Client: What is the target?

Consultant: It is a C_GCAxxG_C_C family protein from Muribaculaceae, possibly a single domain of it. The site is mostly helical, with a short stretch of loop, and mixes hydrophobic and charged side chains.

Client: The target sequence is: MENMKYTLDQRVERARQLRAQGYNCAQCLLLSFDDIIEGDSRLLADISHGFGSGLGASGEICGAVTGSAMVLGLVHKDLPRPELYRHVREAVTAFDNLEGYTDCRDLKKEGGKPCIDLITDAVALLHNRLSAQDA

The starting binder, a 117-residue nanobody, is: QVQLVESGGGLVQAGDSLRLSCAASGRTESILALGWFRQAPGKERERVASIIIALGRIDYADSVKGRFTISRDNAKRTLYLQMNTLKPEDTAVYYCAAIFSSGYLYWGQGTQVTVSS

How should I read the results?

Consultant: The structures and binding effects are plausible, but all are computed rather than measured. Numbering runs sequentially along each chain and follows no antibody scheme. Each variant is compared with the baseline, the best design up to that point.

Client: Would L32T, in CDR1, be a gain or a loss for binding?

Consultant: A predicted gain, so it becomes the baseline. The binder's Leu32 rests against the target's Ala124, Leu125 and Asn128. Threonine keeps the Leu125 contact and hydrogen-bonds to Asn128, while the binder's Ser101 picks up contacts with Leu125 and the Arg129 backbone. A small side chain with both a methyl and a hydroxyl seems to suit this partly polar patch.

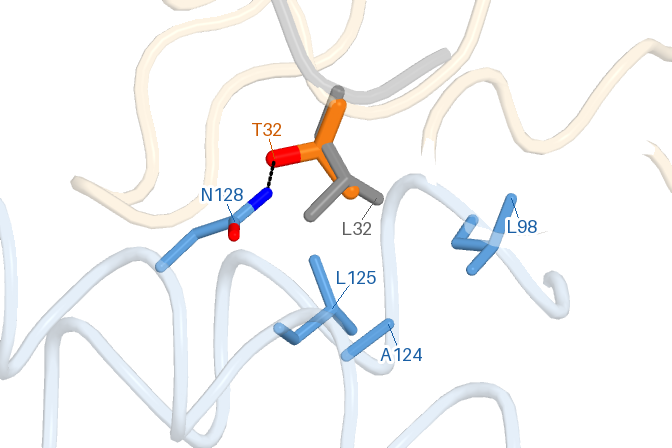
L32T near the target's Ala124, Leu125 and Asn128, with the old side chain gray, the new one orange and target residues blue. Each close-up shows one of several predicted models, with close polar atoms joined by dashes; the text goes by what most predictions agree on, which may be fewer bonds.

Client: Would A54S, in CDR2, hurt how the binder sticks?

Consultant: Yes, it's predicted to hurt badly. Ala54 only grazes the target's Leu8, Asp9 and Asn128. Serine forms a hydrogen bond to Asn128, but the binder's Ser101 loses its packing against Leu125 and Asn128, and its Leu55 leaves Thr120. The new bond may come at the expense of the surrounding fit.

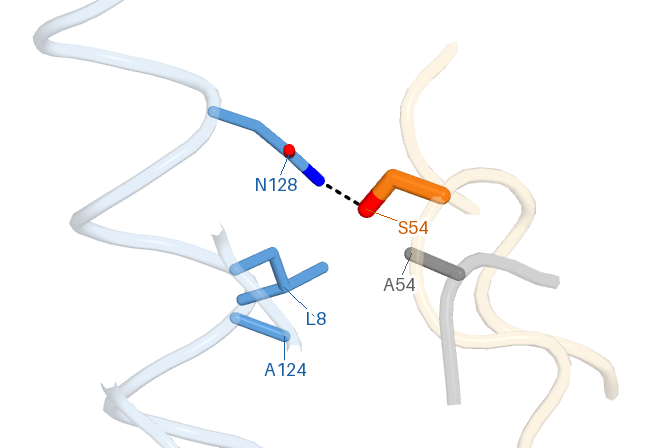
A54S beside the target's Leu8, Ala124 and Asn128.

Client: Verdict on S102R, in CDR3?

Consultant: Strongly detrimental, in the prediction. Ser102 sits lightly against the target's Glu90 and Arg129. Arginine makes a salt bridge with Glu90, but also approaches the target's positive Arg86. Next door, the binder's Ser101 loses its Leu125 contact and its bond to the Arg129 backbone. Repulsion and a disturbed loop could outweigh the bridge.

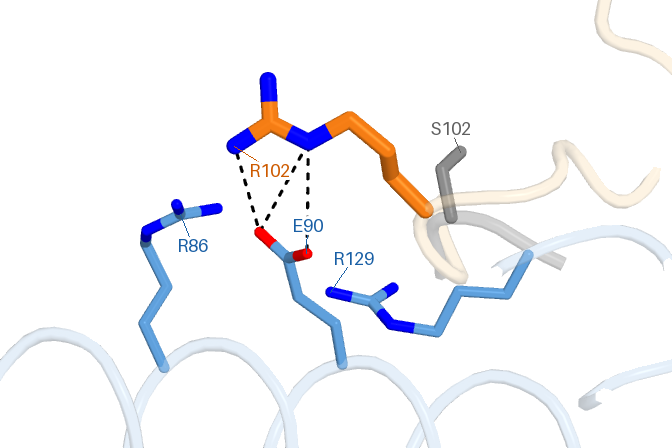
S102R with the target's Arg86, Glu90 and Arg129.

Client: Is the R57L variant better, worse or the same as the baseline?

Consultant: Much worse, as modelled. Arg57, in CDR2, forms salt bridges with the target's Asp117 and Asp121 and a hydrogen bond with Thr120. Leucine merely leans on Thr120, and the binder's Leu55 shifts from Thr120 and Ala124 toward Leu8. Leaving those acids without their positive partner probably accounts for much of the loss.

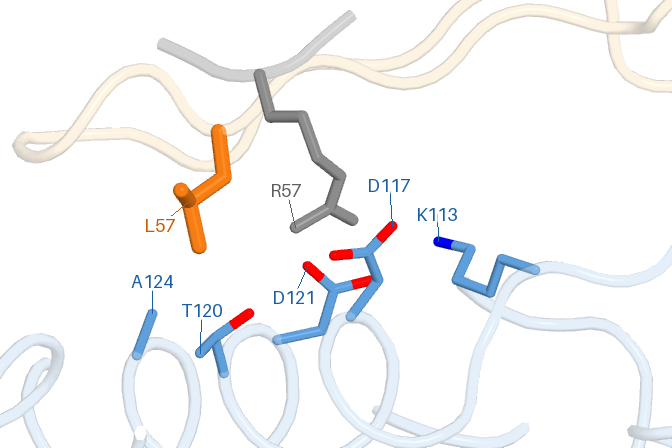
R57L facing the target's Asp117, Thr120 and Asp121.

Client: Is F100H, in CDR3, tolerated without loss of affinity?

Consultant: No, predicted affinity falls sharply. Phe100 hardly reaches the target's Ala94, and histidine makes no lasting contact, so direct contacts explain little. However, the binder's Thr32 loses hold of both Leu125 and Asn128. The phenyl ring may support the binder's loops in a way the more polar histidine cannot.

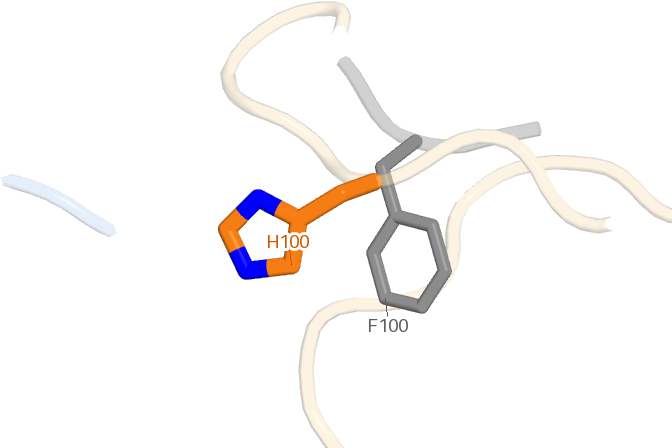
F100H, with no target residue close enough to be drawn.

Client: Would the S102D variant outcompete the baseline?

Consultant: No, it is expected to lose by a wide margin. Like serine, aspartate only brushes the target's Glu90 and Arg129. The binder's Ser101 again loses its Leu125 contact and Arg129 backbone bond, and its Arg57 loses the bridge to Asp117. Since either charge fares poorly at 102, the loop may need a small neutral residue there.

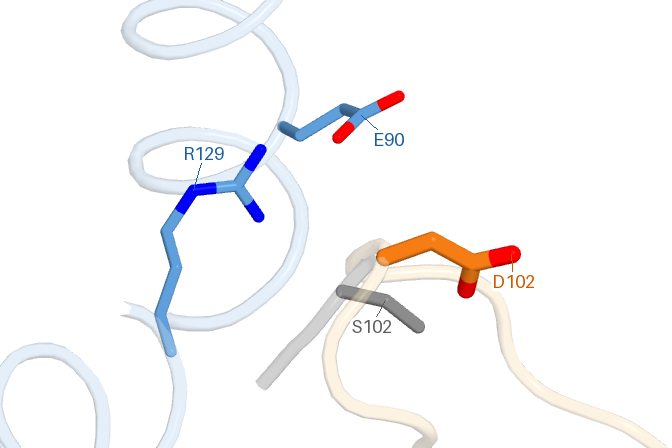
S102D near the target's Glu90 and Arg129.

Client: Would D59P, in CDR2, be a gain or a loss?

Consultant: A large predicted loss. Asp59 forms a salt bridge with the target's Lys113, though it also lies near the acidic Asp117 and Asp121. With proline, no reliable bound arrangement emerges, so there are no new contacts to compare. Proline removes the charge and constrains the backbone, and either could be responsible.

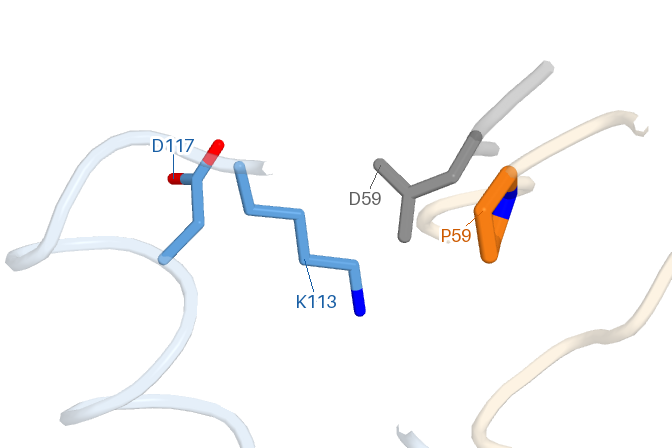
D59P beside the target's Lys113 and Asp117.

Client: Would S101V/S102I, both in CDR3, hurt binding?

Consultant: Yes, the pair is predicted to hurt. Ser101 nestles against the target's Leu125, Asn128 and Arg129. Valine keeps the Asn128 contact and has a backbone hydrogen bond with Arg129, but no longer packs against Leu125. Isoleucine at 102 settles against the target's Glu90. Branched side chains may crowd this turn, though neither replacement can be blamed individually.

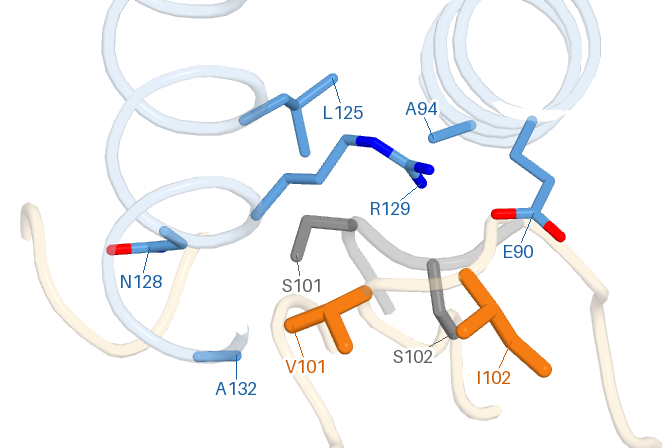
S101V/S102I with the target's Glu90, Leu125, Asn128 and Arg129.

Client: Verdict on I52V, in CDR2?

Consultant: Beneficial by prediction, and it joins L32T in the baseline. Ile52 touches the target's Leu98 and Asp121. Valine, a carbon shorter, keeps the hydrophobic contact with Leu98 and withdraws from Asp121. That may free room around an acid the binder's Arg57 pairs with. The contacts gained elsewhere are only like charges drawing closer, which don't explain the improvement.

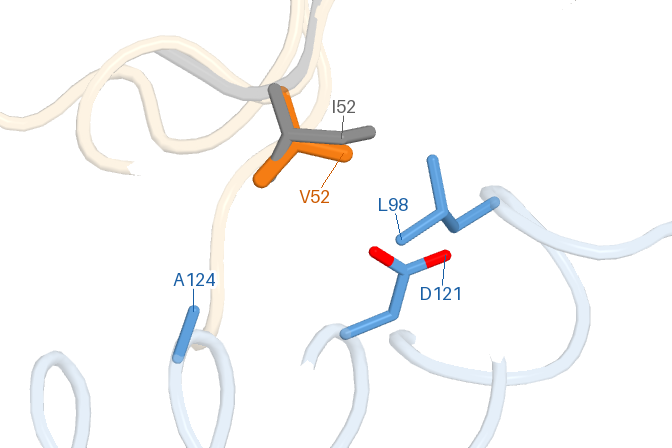
I52V near the target's Leu98, Asp121 and Ala124.

Client: Is I99V/G103P, in CDR3, better, worse or the same?

Consultant: Worse, as computed. Valine at 99 preserves isoleucine's contacts with the target's Asn97 and Leu98. Proline at 103 keeps glycine's backbone hydrogen bond to Asn97 and adds packing against Glu90, Thr93 and Ala94. But the binder's Val52 comes away from Leu98. A stiffer loop might seat the binder less well, although the two effects can't be separated.

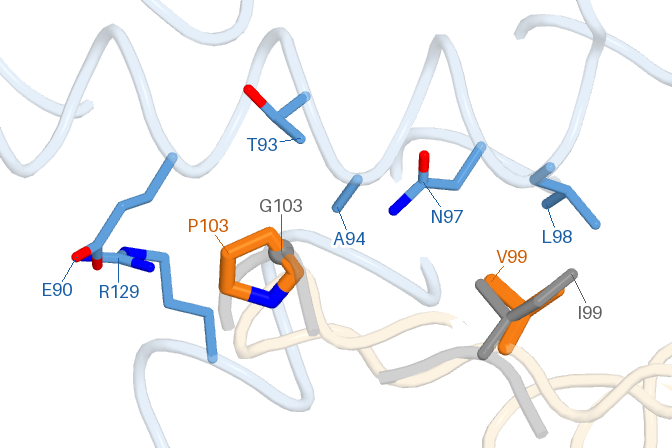
I99V/G103P with the target's Glu90, Thr93, Ala94, Asn97 and Leu98.

Client: With Val52 in place, is A54S tolerated?

Consultant: No, much of the predicted affinity is lost. Ala54 just skims the target's Leu8, and serine again bonds to Asn128. Once more the binder's Ser101 loses its packing against Leu125 and Asn128, and this time its Leu55 leaves Val12. The repeat suggests that a hydroxyl here disrupts the arrangement around the target's Asn128.

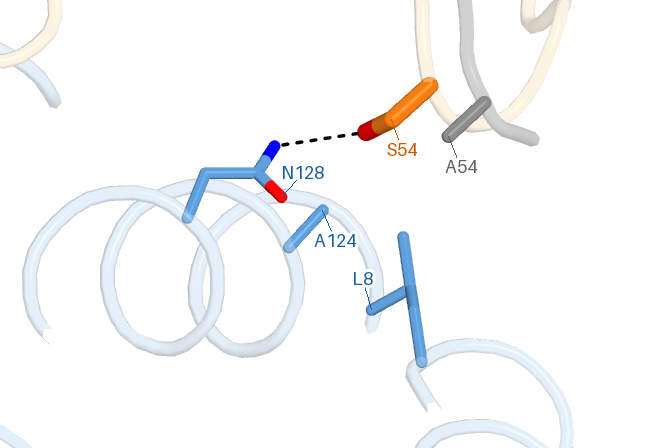
A54S in the Val52 background, with the target's Leu8, Ala124 and Asn128.

Client: Would the L105F variant, in CDR3, outcompete the baseline?

Consultant: No, it would plausibly lose, by this prediction. Leucine and phenylalanine both lie against the target's Asn97, and the binder's framework Asp62 gains a contact with Gly111. The larger ring finds no new partner, but the contacts don't show why it does worse.

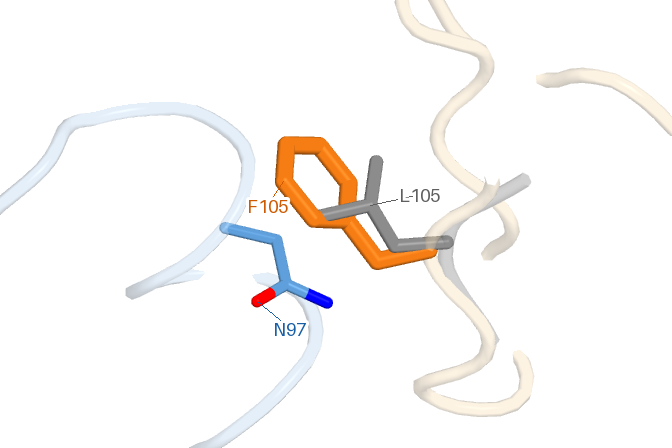
L105F against the target's Asn97.

Client: Would R57K be a gain or a loss?

Consultant: A large loss, in the model. Lysine keeps the salt bridges to the target's Asp117 and Asp121 but lacks arginine's hydrogen bond to Thr120. The binder's Leu55 also leaves Thr120, and its Ser101 leaves Leu125 and Asn128. Positive charge alone appears insufficient. Arginine's broad guanidinium group may hold these partners in a geometry lysine can't match.

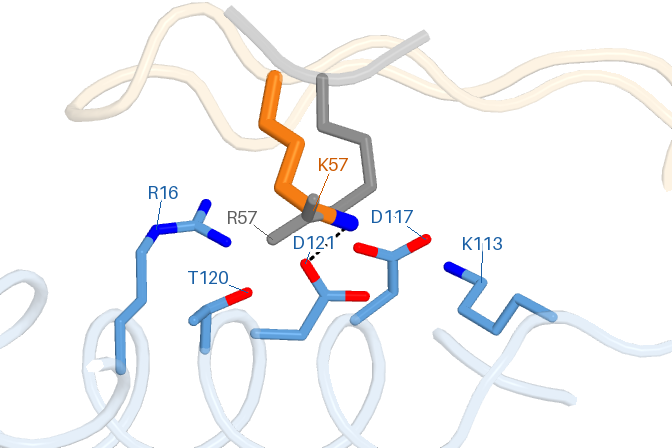
R57K with the target's Lys113, Asp117, Thr120 and Asp121.

Client: Would S101A/Y104A, in CDR3, hurt binding?

Consultant: No, it is predicted to help, and both replacements enter the baseline. Alanine at 101 keeps serine's packing against the target's Leu125, Asn128 and Arg129 while giving up the bond to the Arg129 backbone, so that bond seems dispensable. Position 104 scarcely meets the target's Asn97 as either tyrosine or alanine. Some like charges also move apart, including the binder's Arg57 and the target's Arg16. Which replacement brings the benefit is unresolved.

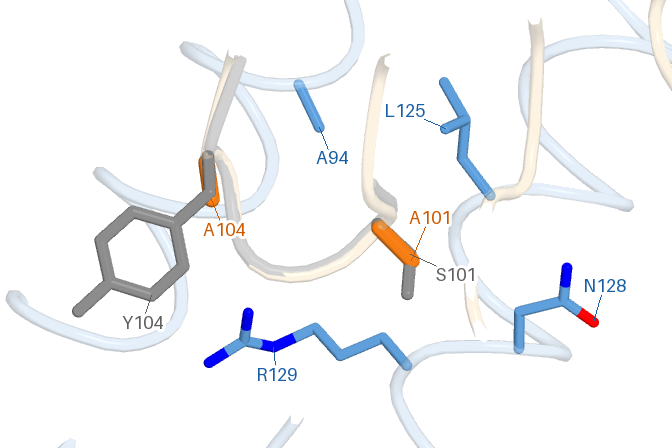
S101A/Y104A with the target's Ala94, Leu125, Asn128 and Arg129.

Client: Verdict on R57K/A104N?

Consultant: Heavily detrimental, as predicted. This time lysine bonds to the target's Thr120 and the Asp117 backbone and keeps the bridge to Asp121, but loses arginine's bridge to Asp117. Asparagine at 104 gives up alanine's faint contact with Asn97. R57K alone was already costly on the previous baseline, so it is the likelier culprit. In neither variant does lysine reproduce all of arginine's interactions.

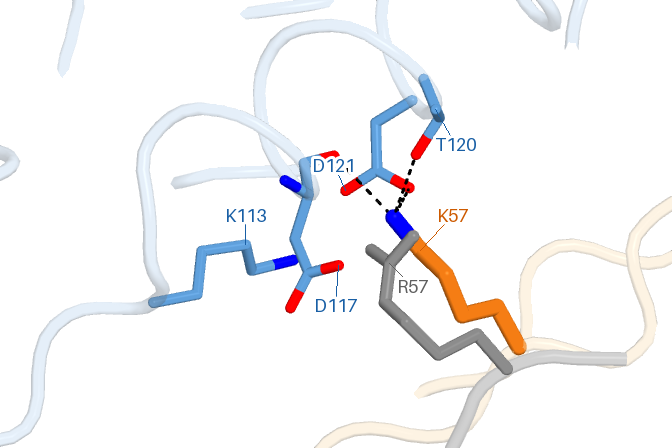
R57K from this pair, facing the target's Asp117, Thr120 and Asp121.

Client: Is L55I/F100K better, worse or the same?

Consultant: Far worse, by prediction. In CDR2, isoleucine keeps Leu55's contacts with the target's Thr120 and Ala124 but trades Val12 for Leu8. Lysine at 100 has no stable target contact. The binder's Thr32 loses its bond to Asn128, and its Ala101 leaves Leu125. That echoes F100H and hints at a supporting role for Phe100, though L55I may contribute too.

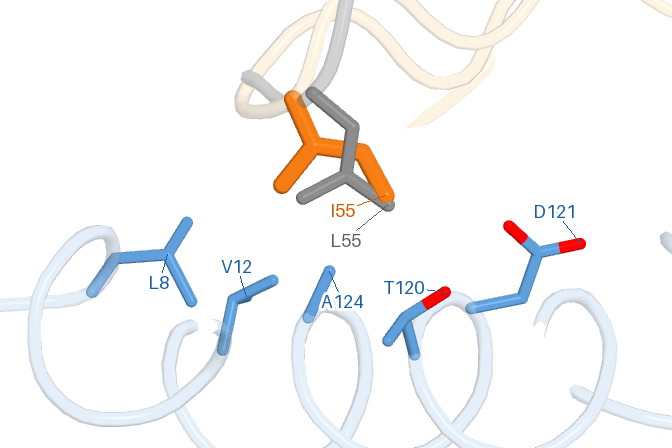
L55I from this pair, among the target's Leu8, Val12, Thr120 and Ala124.

Client: Is L55Y/I99M tolerated without loss of affinity?

Consultant: No, modelled affinity drops steeply. Tyrosine retains Leu55's contacts with the target's Val12, Thr120 and Ala124 and adds hydrogen bonds to Arg16 and Thr120. Methionine at 99 keeps Asn97 but exchanges Leu98 for Ala94. Meanwhile the binder's Thr32 and Ala101 both leave Leu125, and Ala101 leaves Asn128. Either replacement might be pushing the binder off that patch.

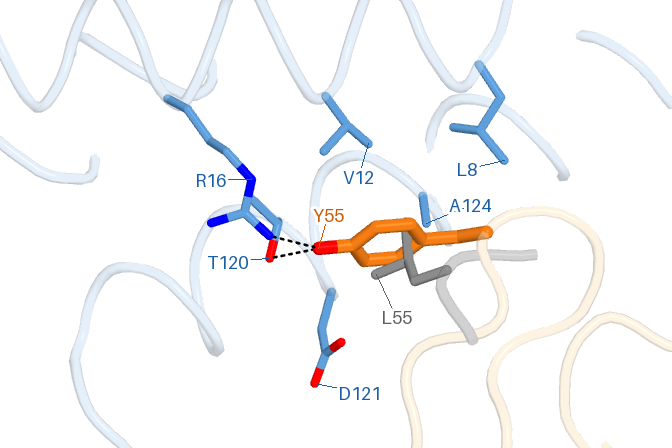
L55Y from this pair, with the target's Val12, Arg16, Thr120 and Ala124.

Client: Which design is best overall?

Consultant: The one carrying L32T/I52V/S101A/Y104A. It is predicted to bind far better than the start, with a confidently modelled interface.

Its sequence is: QVQLVESGGGLVQAGDSLRLSCAASGRTESITALGWFRQAPGKERERVASIVIALGRIDYADSVKGRFTISRDNAKRTLYLQMNTLKPEDTAVYYCAAIFASGALYWGQGTQVTVSS

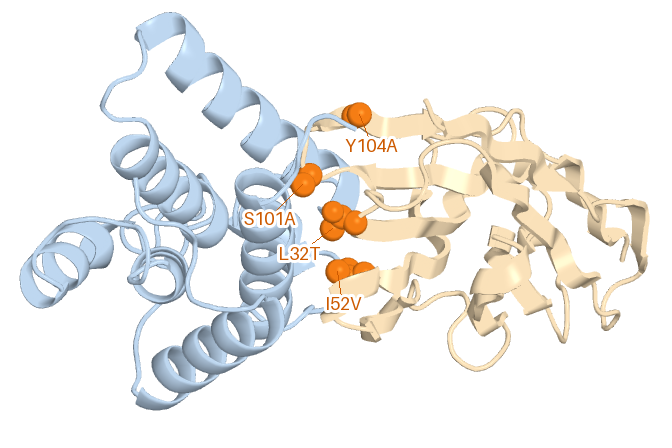
The final complex, with the target pale blue, the binder pale orange and side chains that differ from the start as orange spheres.

Client: So what does this target want from a binder?

Consultant: The predictions favor small side chains, the binder's Thr32 and Ala101, against the target's Leu125 and Asn128. At the target's Asp117, Thr120 and Asp121 they favor arginine specifically at binder position 57, with Asp59 nearby to pair with Lys113.

Moderately sized hydrophobic residues carry most of the rest. The binder's Val52 and Ile99 meet the target's Leu98, and its Leu55 spans Val12, Thr120 and Ala124. Its Leu105 and the backbone of Gly103 engage Asn97. Ala54, Phe100 and Ser102 look worth keeping despite their faint contacts.

The predictions disfavor a hydroxyl at binder position 54, leucine or lysine at 57, proline at 59, polar substitutes for Phe100, either charge at 102 and phenylalanine at 105. An added hydrogen bond or salt bridge tends not to pay when the binder loses its fit against the target's Leu125 and Asn128.